Client: The target is a P-II family nitrogen regulator from Eubacteriales: MKDTKYELLIVIANQGYSGLIMDAARSENAGGGTVIHAKGTGMERAEQFLGVSLAAEKEMVLIVIKREDKNRIMRAIMDQAGTASKARSVILSLPVTSTAGLRLLEDEEPEAGIEE

The starting antibody Fv is: VH: EVQLQESGPSLVKPSQTLSLTCSVTGDVRKAKALSWIRKFPGNKLEYMGYIASRGSTFYHPSLKSRISITRDTSKNQHYLQLSSVTTEDTATYYCANHPLAYWGEGTLVTVSA VL: DIVLTQSPATLSVTPGDSVSLSCRASQSVGNALHWYQQKSHESPRLLIKYADVRMSGIPSRFSGSGSGTDFTLSINSVETEDFGMYFCQQSQQRLKTFGGGTKLEIK

Folding the sequences together gives this model.
Amino acid sequence: MKDTKYELLIVIANQGYSGLIMDAARSENAGGGTVIHAKGTGMERAEQFLGVSLAAEKEMVLIVIKREDKNRIMRAIMDQAGTASKARSVILSLPVTSTAGLRLLEDEEPEAGIEE
Amino acid sequence: EVQLQESGPSLVKPSQTLSLTCSVTGDVRKAKALSWIRKFPGNKLEYMGYIASRGSTFYHPSLKSRISITRDTSKNQHYLQLSSVTTEDTATYYCANHPLAYWGEGTLVTVSA
Amino acid sequence: DIVLTQSPATLSVTPGDSVSLSCRASQSVGNALHWYQQKSHESPRLLIKYADVRMSGIPSRFSGSGSGTDFTLSINSVETEDFGMYFCQQSQQRLKTFGGGTKLEIK
């Protein structure tokens, strides 16, 4: 599988902190992100109170980044919005194997091509 | 502790380019990403834009055609250029780190014929 | 653009009074609302970040509350060094914006 120069960060945090996450990421050259409203599961104590599943209100922030920036961006997010903060962010990174239609706002590069 | 200091001319004529320098001393790691903000007469603050730690920029849409934020990392200096100024650009100009926790002293720039 | 509306524009008080300053956003900013103090001939000083987190070195008489669109800065027992301008600022969007300010002055 051919590896691109991009990574996808998936940041899952308490609702209301997507601004903090994106602000931290932008300080380390991230472009933009997409915010998805989400519910967390596994709230055992609250679920027992009602006899049904209750979800914690979360936001999932999807950020496509250059791989060379990954460690700086992840560090910036965790420093400002990590597990000890009220945002309680968790970050996963995935390699981006192919792109189509991708443009980063700060920089307009020709794509290297889509590989199969 | 990081310190920020603006410098540049205090008087600029209309249609010229306003050029300011922000010098960063002390713990420079706390100001790798840097913003410019201005305060108009009447206490109105306007965020002008930023330069991120590796050089990407964002500019206020109303200034985008006239503004340039750059830096020289070897000198720990950041620069603001604002072209084609008018008297409406008269303001006190500040540099500040991201996330706007440490601010410079500010420098008043008057645009007058 | 997210417009922040601060009220009142001016607040005249006697030292020892307790006061509340309001900041209202034109759309939700989550918790990304910050409070600054600016005294004459000084730079803005960050007091409260993210609605309710007091910065190190800021006296405990300052506190923040609110989320979404309505935010309050409270000063319990105003001291003479507290007089000056107070601004709110949002960082929910990349284009940061500031409120018009509240002047806290001696009655």

Consultant: None of these binders has been made or assayed, so every structure and binding effect is a prediction.

Client: Should aspartate in place of L:Gly30 be considered a gain-of-binding variant?

Consultant: No, it is predicted to lose a great deal of binding. Numbering runs sequentially along each chain, with H: for heavy, L: for light and no prefix for the target. The CDR-L1 glycine only grazes Gly16, yet with aspartate no reliable binding mode emerges. That faint contact doesn't explain the loss.

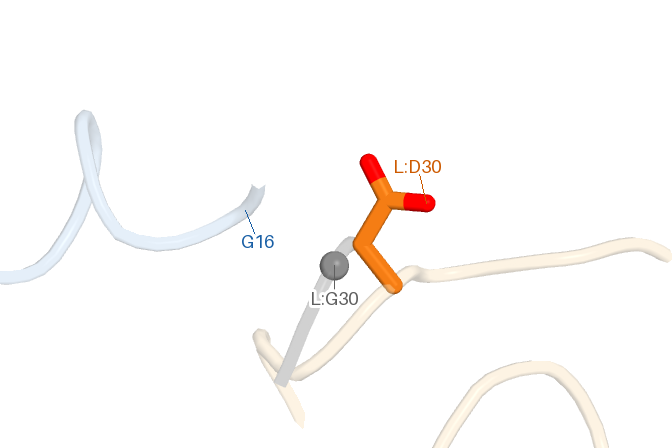
Aspartate in place of L:Gly30 near Gly16, with the old residue gray, the new one orange and the target blue. Throughout, dashed lines are the polar contacts of just the one model drawn; a bond that most other predictions lack is treated as absent in the text.

Client: Any binding penalty from serine in place of H:Ala52 with alanine in place of L:Asn31?

Consultant: None predicted, and no bonus, so the template stays. Serine trades packing against Ser27 and Asn29 for a hydrogen bond to Asn29. Alanine gives up a hydrogen bond to Tyr17 but still rests against it and keeps the backbone bond to Gly16. Gains and losses may cancel.

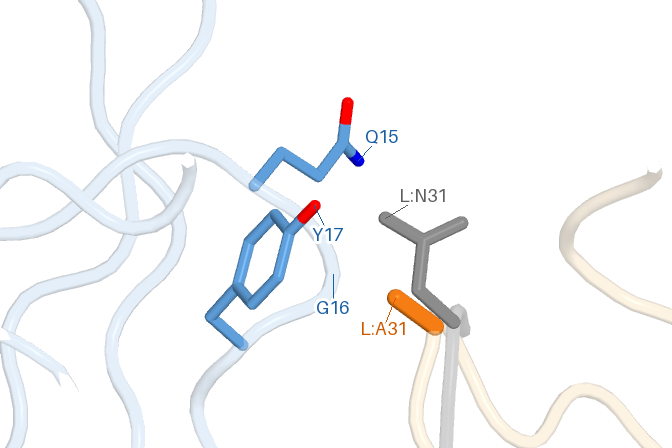
Alanine in place of L:Asn31, with Gln15, Gly16 and Tyr17.

Client: How's binding affected by tryptophan in place of L:Asp52 with histidine in place of L:Gln92?

Consultant: Very negatively in the model, which finds no dependable complex. The aspartate forms a salt bridge with Lys86, and the glutamine hydrogen-bonds to Ser18. Either polar contact could be missed, or the new rings may fit poorly.

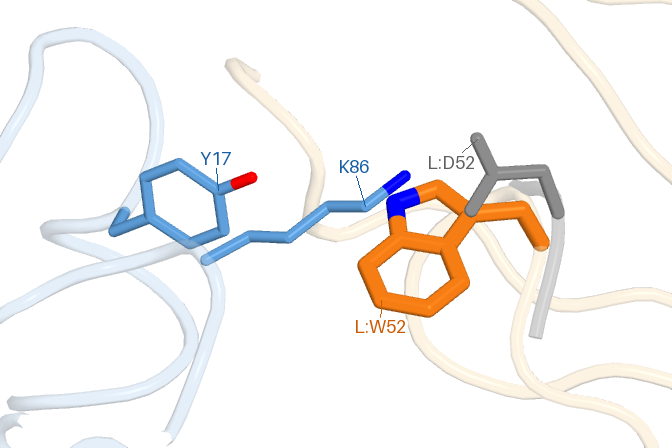
Tryptophan in place of L:Asp52, with Tyr17 and Lys86.

Client: Do tryptophan in place of L:Tyr50 and glutamine in place of L:Arg94 make a gain-of-binding variant?

Consultant: Yes, it gains predicted binding and becomes the template. Tyrosine lies against Leu20, while the larger tryptophan also reaches Tyr17. Glutamine still packs against Arg26 without setting one positive charge beside another. Better nonpolar coverage and less repulsion are both plausible causes.

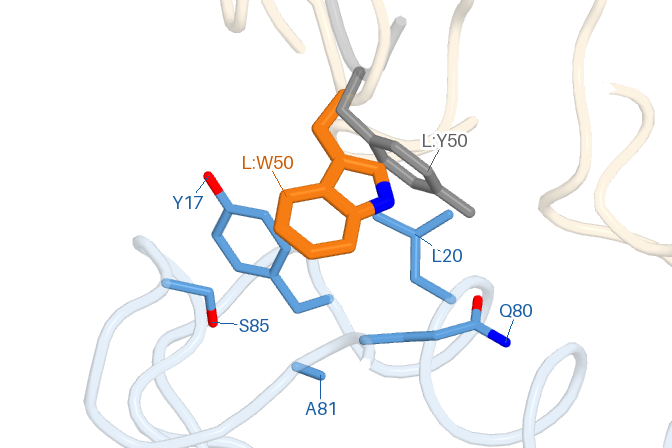
Tryptophan in place of L:Tyr50, with Tyr17, Leu20, Gln80, Ala81 and Ser85.

Client: Any penalty from serine in place of H:Tyr50 with leucine in place of L:Lys96?

Consultant: Yes, a heavy predicted penalty, with no convincing placement on the target. The tyrosine only brushes Arg26, whereas the CDR-L3 lysine forms a salt bridge with Asp23 that leucine cannot make. Still, either change could be responsible.

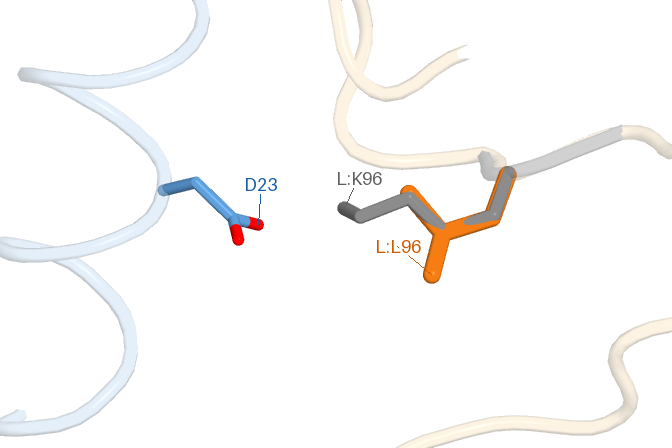
Leucine in place of L:Lys96, overlaid on the template's pose beside Asp23.

Client: How's binding affected by aspartate in place of H:Tyr50 alone?

Consultant: Very negatively, with no trustworthy complex predicted. An acid near Arg26 sounds attractive, and the tyrosine's light contact doesn't account for the loss. Its ring may support the surrounding binder loops, which would fit the serine result too.

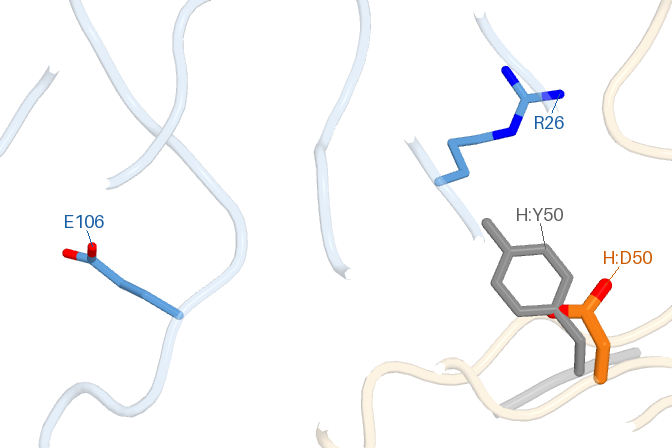
Aspartate in place of H:Tyr50, with Arg26 and Glu106.

Client: Is there a binding gain from phenylalanine in place of H:Tyr50, valine in place of H:Ala52 and proline in place of H:Arg54?

Consultant: No, the model shows a large loss and no settled binding mode. Proline cannot reproduce the arginine's salt bridge to Asp69, and may distort CDR-H2 where its backbone bonds to Asn29. Valine adds bulk where alanine meets Ser27 and Asn29, and phenylalanine lacks tyrosine's hydroxyl. Their effects can't be separated.

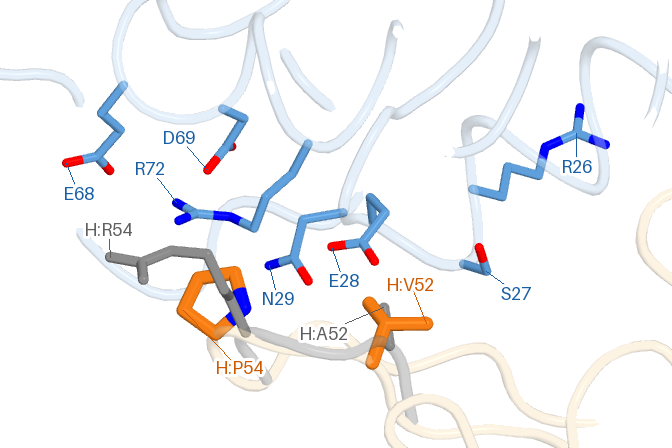
Proline in place of H:Arg54 and valine in place of H:Ala52, overlaid on the template's pose near Arg26 through Asn29, Asp69 and Arg72.

Client: Any penalty from serine in place of H:Ala52, phenylalanine in place of H:Pro99 and glutamate in place of L:Gly30?

Consultant: None; it's a predicted bonus, and all three enter the template. Serine again hydrogen-bonds to Asn29. In CDR-H3, proline hardly reaches Asp23 and Gln80, while phenylalanine lies against Ala24, Ser27 and Gln80. Glutamate packs against Gly16 and hydrogen-bonds to Ser18, despite nearby Glu59; its length may allow what aspartate could not. H:Arg54 also gains a salt bridge to Glu68 while losing its backbone bond to Asn29. No single change can take the credit.

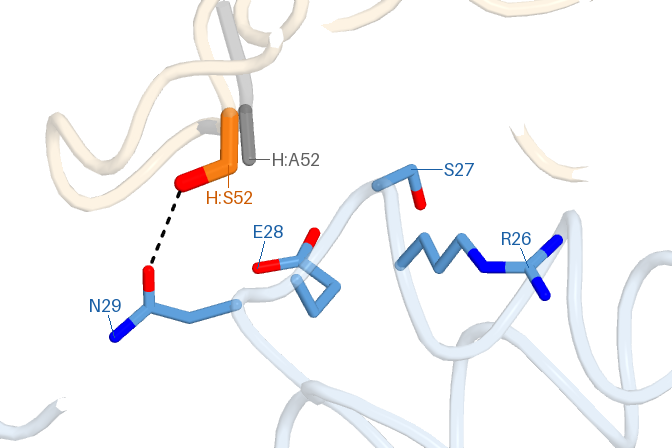
Serine in place of H:Ala52, with Arg26, Ser27, Glu28 and Asn29.

Client: How's binding affected by serine in place of L:Ala32?

Consultant: It isn't, really, by prediction, so alanine stays. Alanine has no lasting target contact, and serine just skims Gly19 and Leu20, gaining no hydrogen bond to the target.

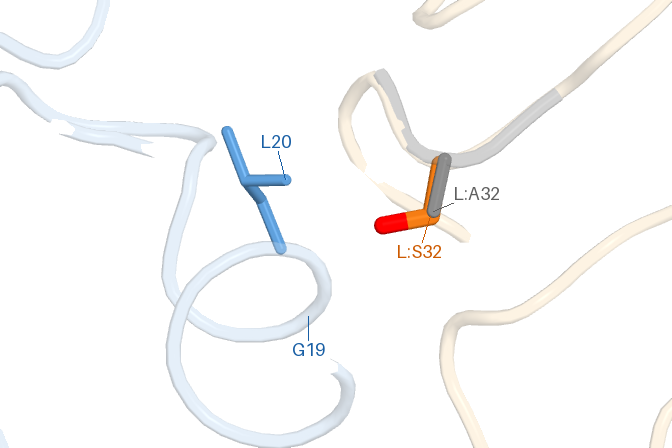
Serine in place of L:Ala32, with Gly19 and Leu20.

Client: Should methionine in place of L:Trp50 be considered a gain-of-binding variant?

Consultant: Yes, it gains computed binding and becomes the template. By this stage tryptophan packs only against Leu20, whereas methionine meets Tyr17 as well. L:Glu30 also picks up a hydrogen bond to the Ser18 backbone. A flexible nonpolar chain may fit this patch better than a rigid ring.

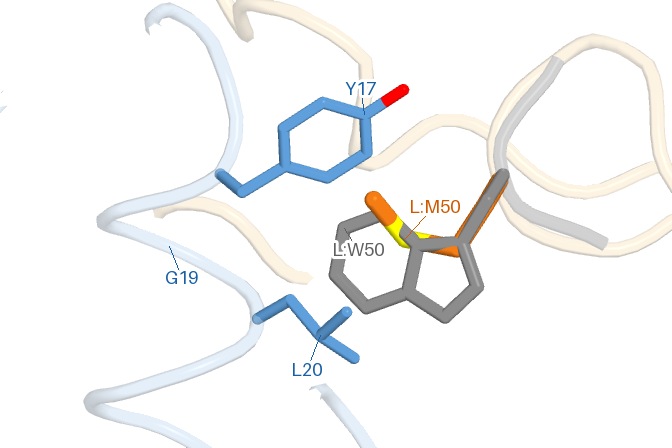
Methionine in place of L:Trp50, with Tyr17, Gly19 and Leu20.

Client: Any penalty from tyrosine in place of H:Arg54, leucine in place of H:Phe99 and serine in place of L:Asp52?

Consultant: Yes, a severe predicted one, leaving no credible complex. The changes remove the charges that pair with Glu68, Asp69 and Lys86, plus the ring lying against Asp23, Ala24 and Gln80. Lost salt bridges are a plausible cause, though none is tested alone.

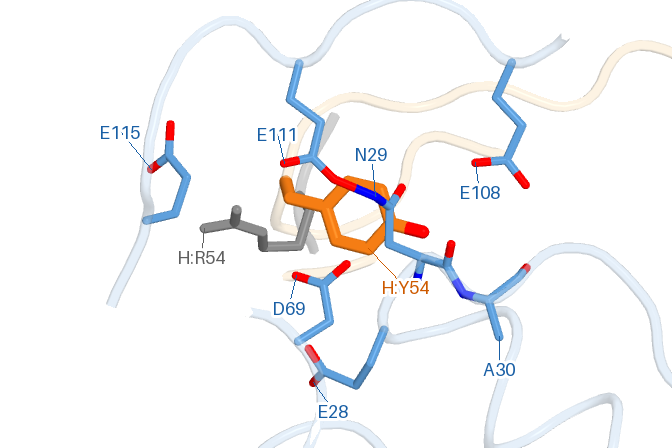
Tyrosine in place of H:Arg54, overlaid on the template's pose with target residues including Glu28, Asn29 and Asp69.

Client: How's binding affected by glutamate in place of H:Ser53 with threonine in place of H:Arg54?

Consultant: Negatively, the model says. Glutamate keeps the backbone-to-backbone bond with Ser27 but loses serine's other hydrogen bonds, to Ser27 and Glu28, and puts a negative charge beside Glu28. Threonine scarcely reaches Asn29, Asp69 and Arg72, and both salt bridges go. Making this loop more negative probably suits its acidic neighbours poorly.

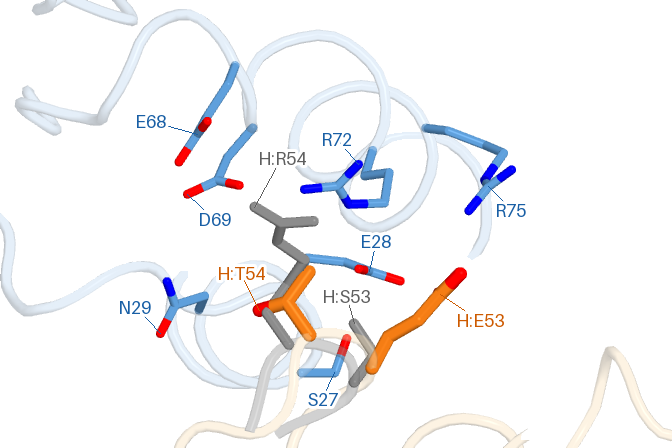
Threonine in place of H:Arg54 and glutamate in place of H:Ser53, with Ser27, Glu28, Asn29, Glu68, Asp69 and Arg72.

Client: Do phenylalanine in place of H:His98 and glycine in place of L:Glu30 give a binding gain?

Consultant: No, predicted binding is neutral, and the template stands. Phenylalanine packs against Asp23, Arg26 and Ser27 but lacks histidine's hydrogen bonds to Asp23. Glycine drops the bonds to Ser18 and the like charge near Glu59. New hydrogen bonds, including L:Gln92 to Ser18 and L:Asn31 to Tyr17, may compensate.

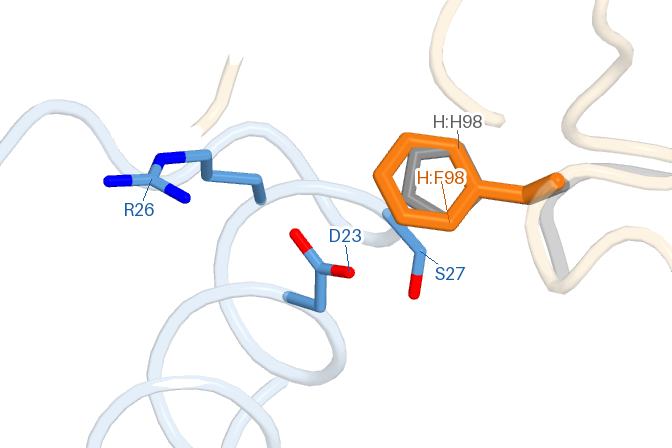
Phenylalanine in place of H:His98, with Asp23, Arg26 and Ser27.

Client: Any penalty from arginine in place of H:Ser56, proline in place of H:Phe99 and aspartate in place of L:Asn31?

Consultant: Yes, a large predicted penalty, and the binder shifts position. Serine hydrogen-bonds to Asn29; arginine also bonds there and extends over Ala30 and Gly31. But proline loses the ring's packing, and aspartate loses the bonds to Gly16 and only grazes Tyr17. Those losses may outweigh the added contact.

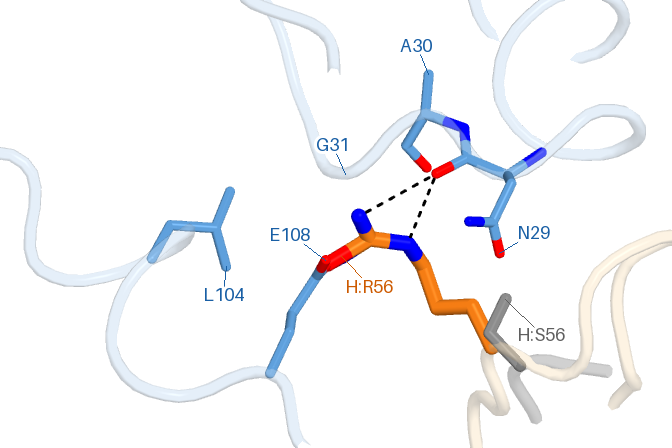
Arginine in place of H:Ser56, with Asn29, Ala30, Gly31, Leu104 and Glu108.

Client: How's binding affected by arginine in place of H:His98?

Consultant: Very negatively, with no reliable complex predicted. Histidine hydrogen-bonds to Asp23 and packs against Arg26 and Ser27. Since the phenylalanine variant holds up without those bonds, arginine's length or its charge beside Arg26 is the likelier problem.

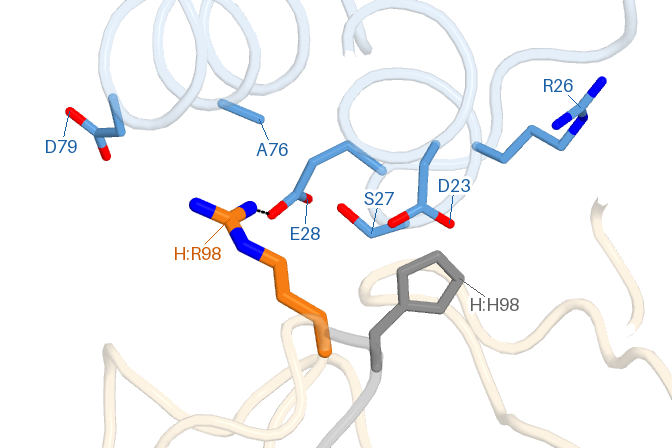
Arginine in place of H:His98, with Asp23, Arg26, Ser27, Glu28, Ala76 and Asp79.

Client: Which design comes out best overall?

Consultant: The template carrying H:Ser52, H:Phe99, L:Glu30, L:Met50 and L:Gln94, predicted to bind far better than the start, with a confidently modelled interface: VH: EVQLQESGPSLVKPSQTLSLTCSVTGDVRKAKALSWIRKFPGNKLEYMGYISSRGSTFYHPSLKSRISITRDTSKNQHYLQLSSVTTEDTATYYCANHFLAYWGEGTLVTVSA VL: DIVLTQSPATLSVTPGDSVSLSCRASQSVENALHWYQQKSHESPRLLIKMADVRMSGIPSRFSGSGSGTDFTLSINSVETEDFGMYFCQQSQQQLKTFGGGTKLEIK

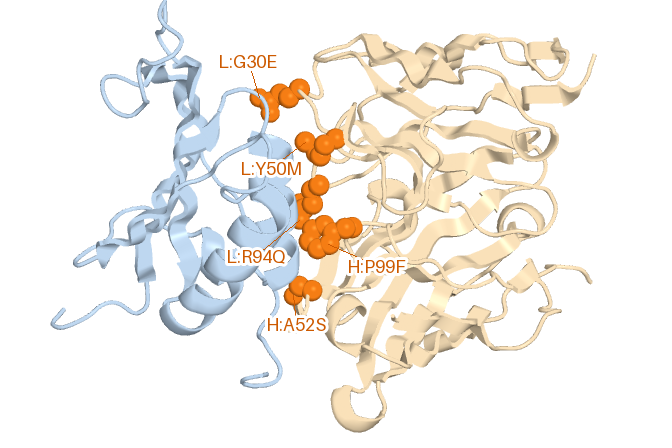
The final complex, with the target pale blue, the binder pale orange and side chains that differ from the start as orange spheres.

Client: What does this target want from a binder?

Consultant: The predictions favor close coverage of the stretch from Gly16 to Asn29. That means flexible, nonpolar L:Met50 against Tyr17 and Leu20, a compact ring at H:98 beside Asp23 and Arg26, and small hydrogen-bonding serines at H:52, H:53 and H:56 along Ser27 to Asn29. With less certainty, because they come from combined changes, they favor aromatic H:Phe99 against Ala24 and Gln80, neutral L:Gln94 beside Arg26, and keeping three charge pairings: H:Arg54 with Glu68 and Asp69, L:Lys96 with Asp23, and L:Asp52 with Lys86.

They argue against aspartate at L:30, arginine at H:98 and probably an acid facing Glu28. They also favor leaving H:Tyr50 alone, since every variant replacing it fares badly despite its slight contact with the target.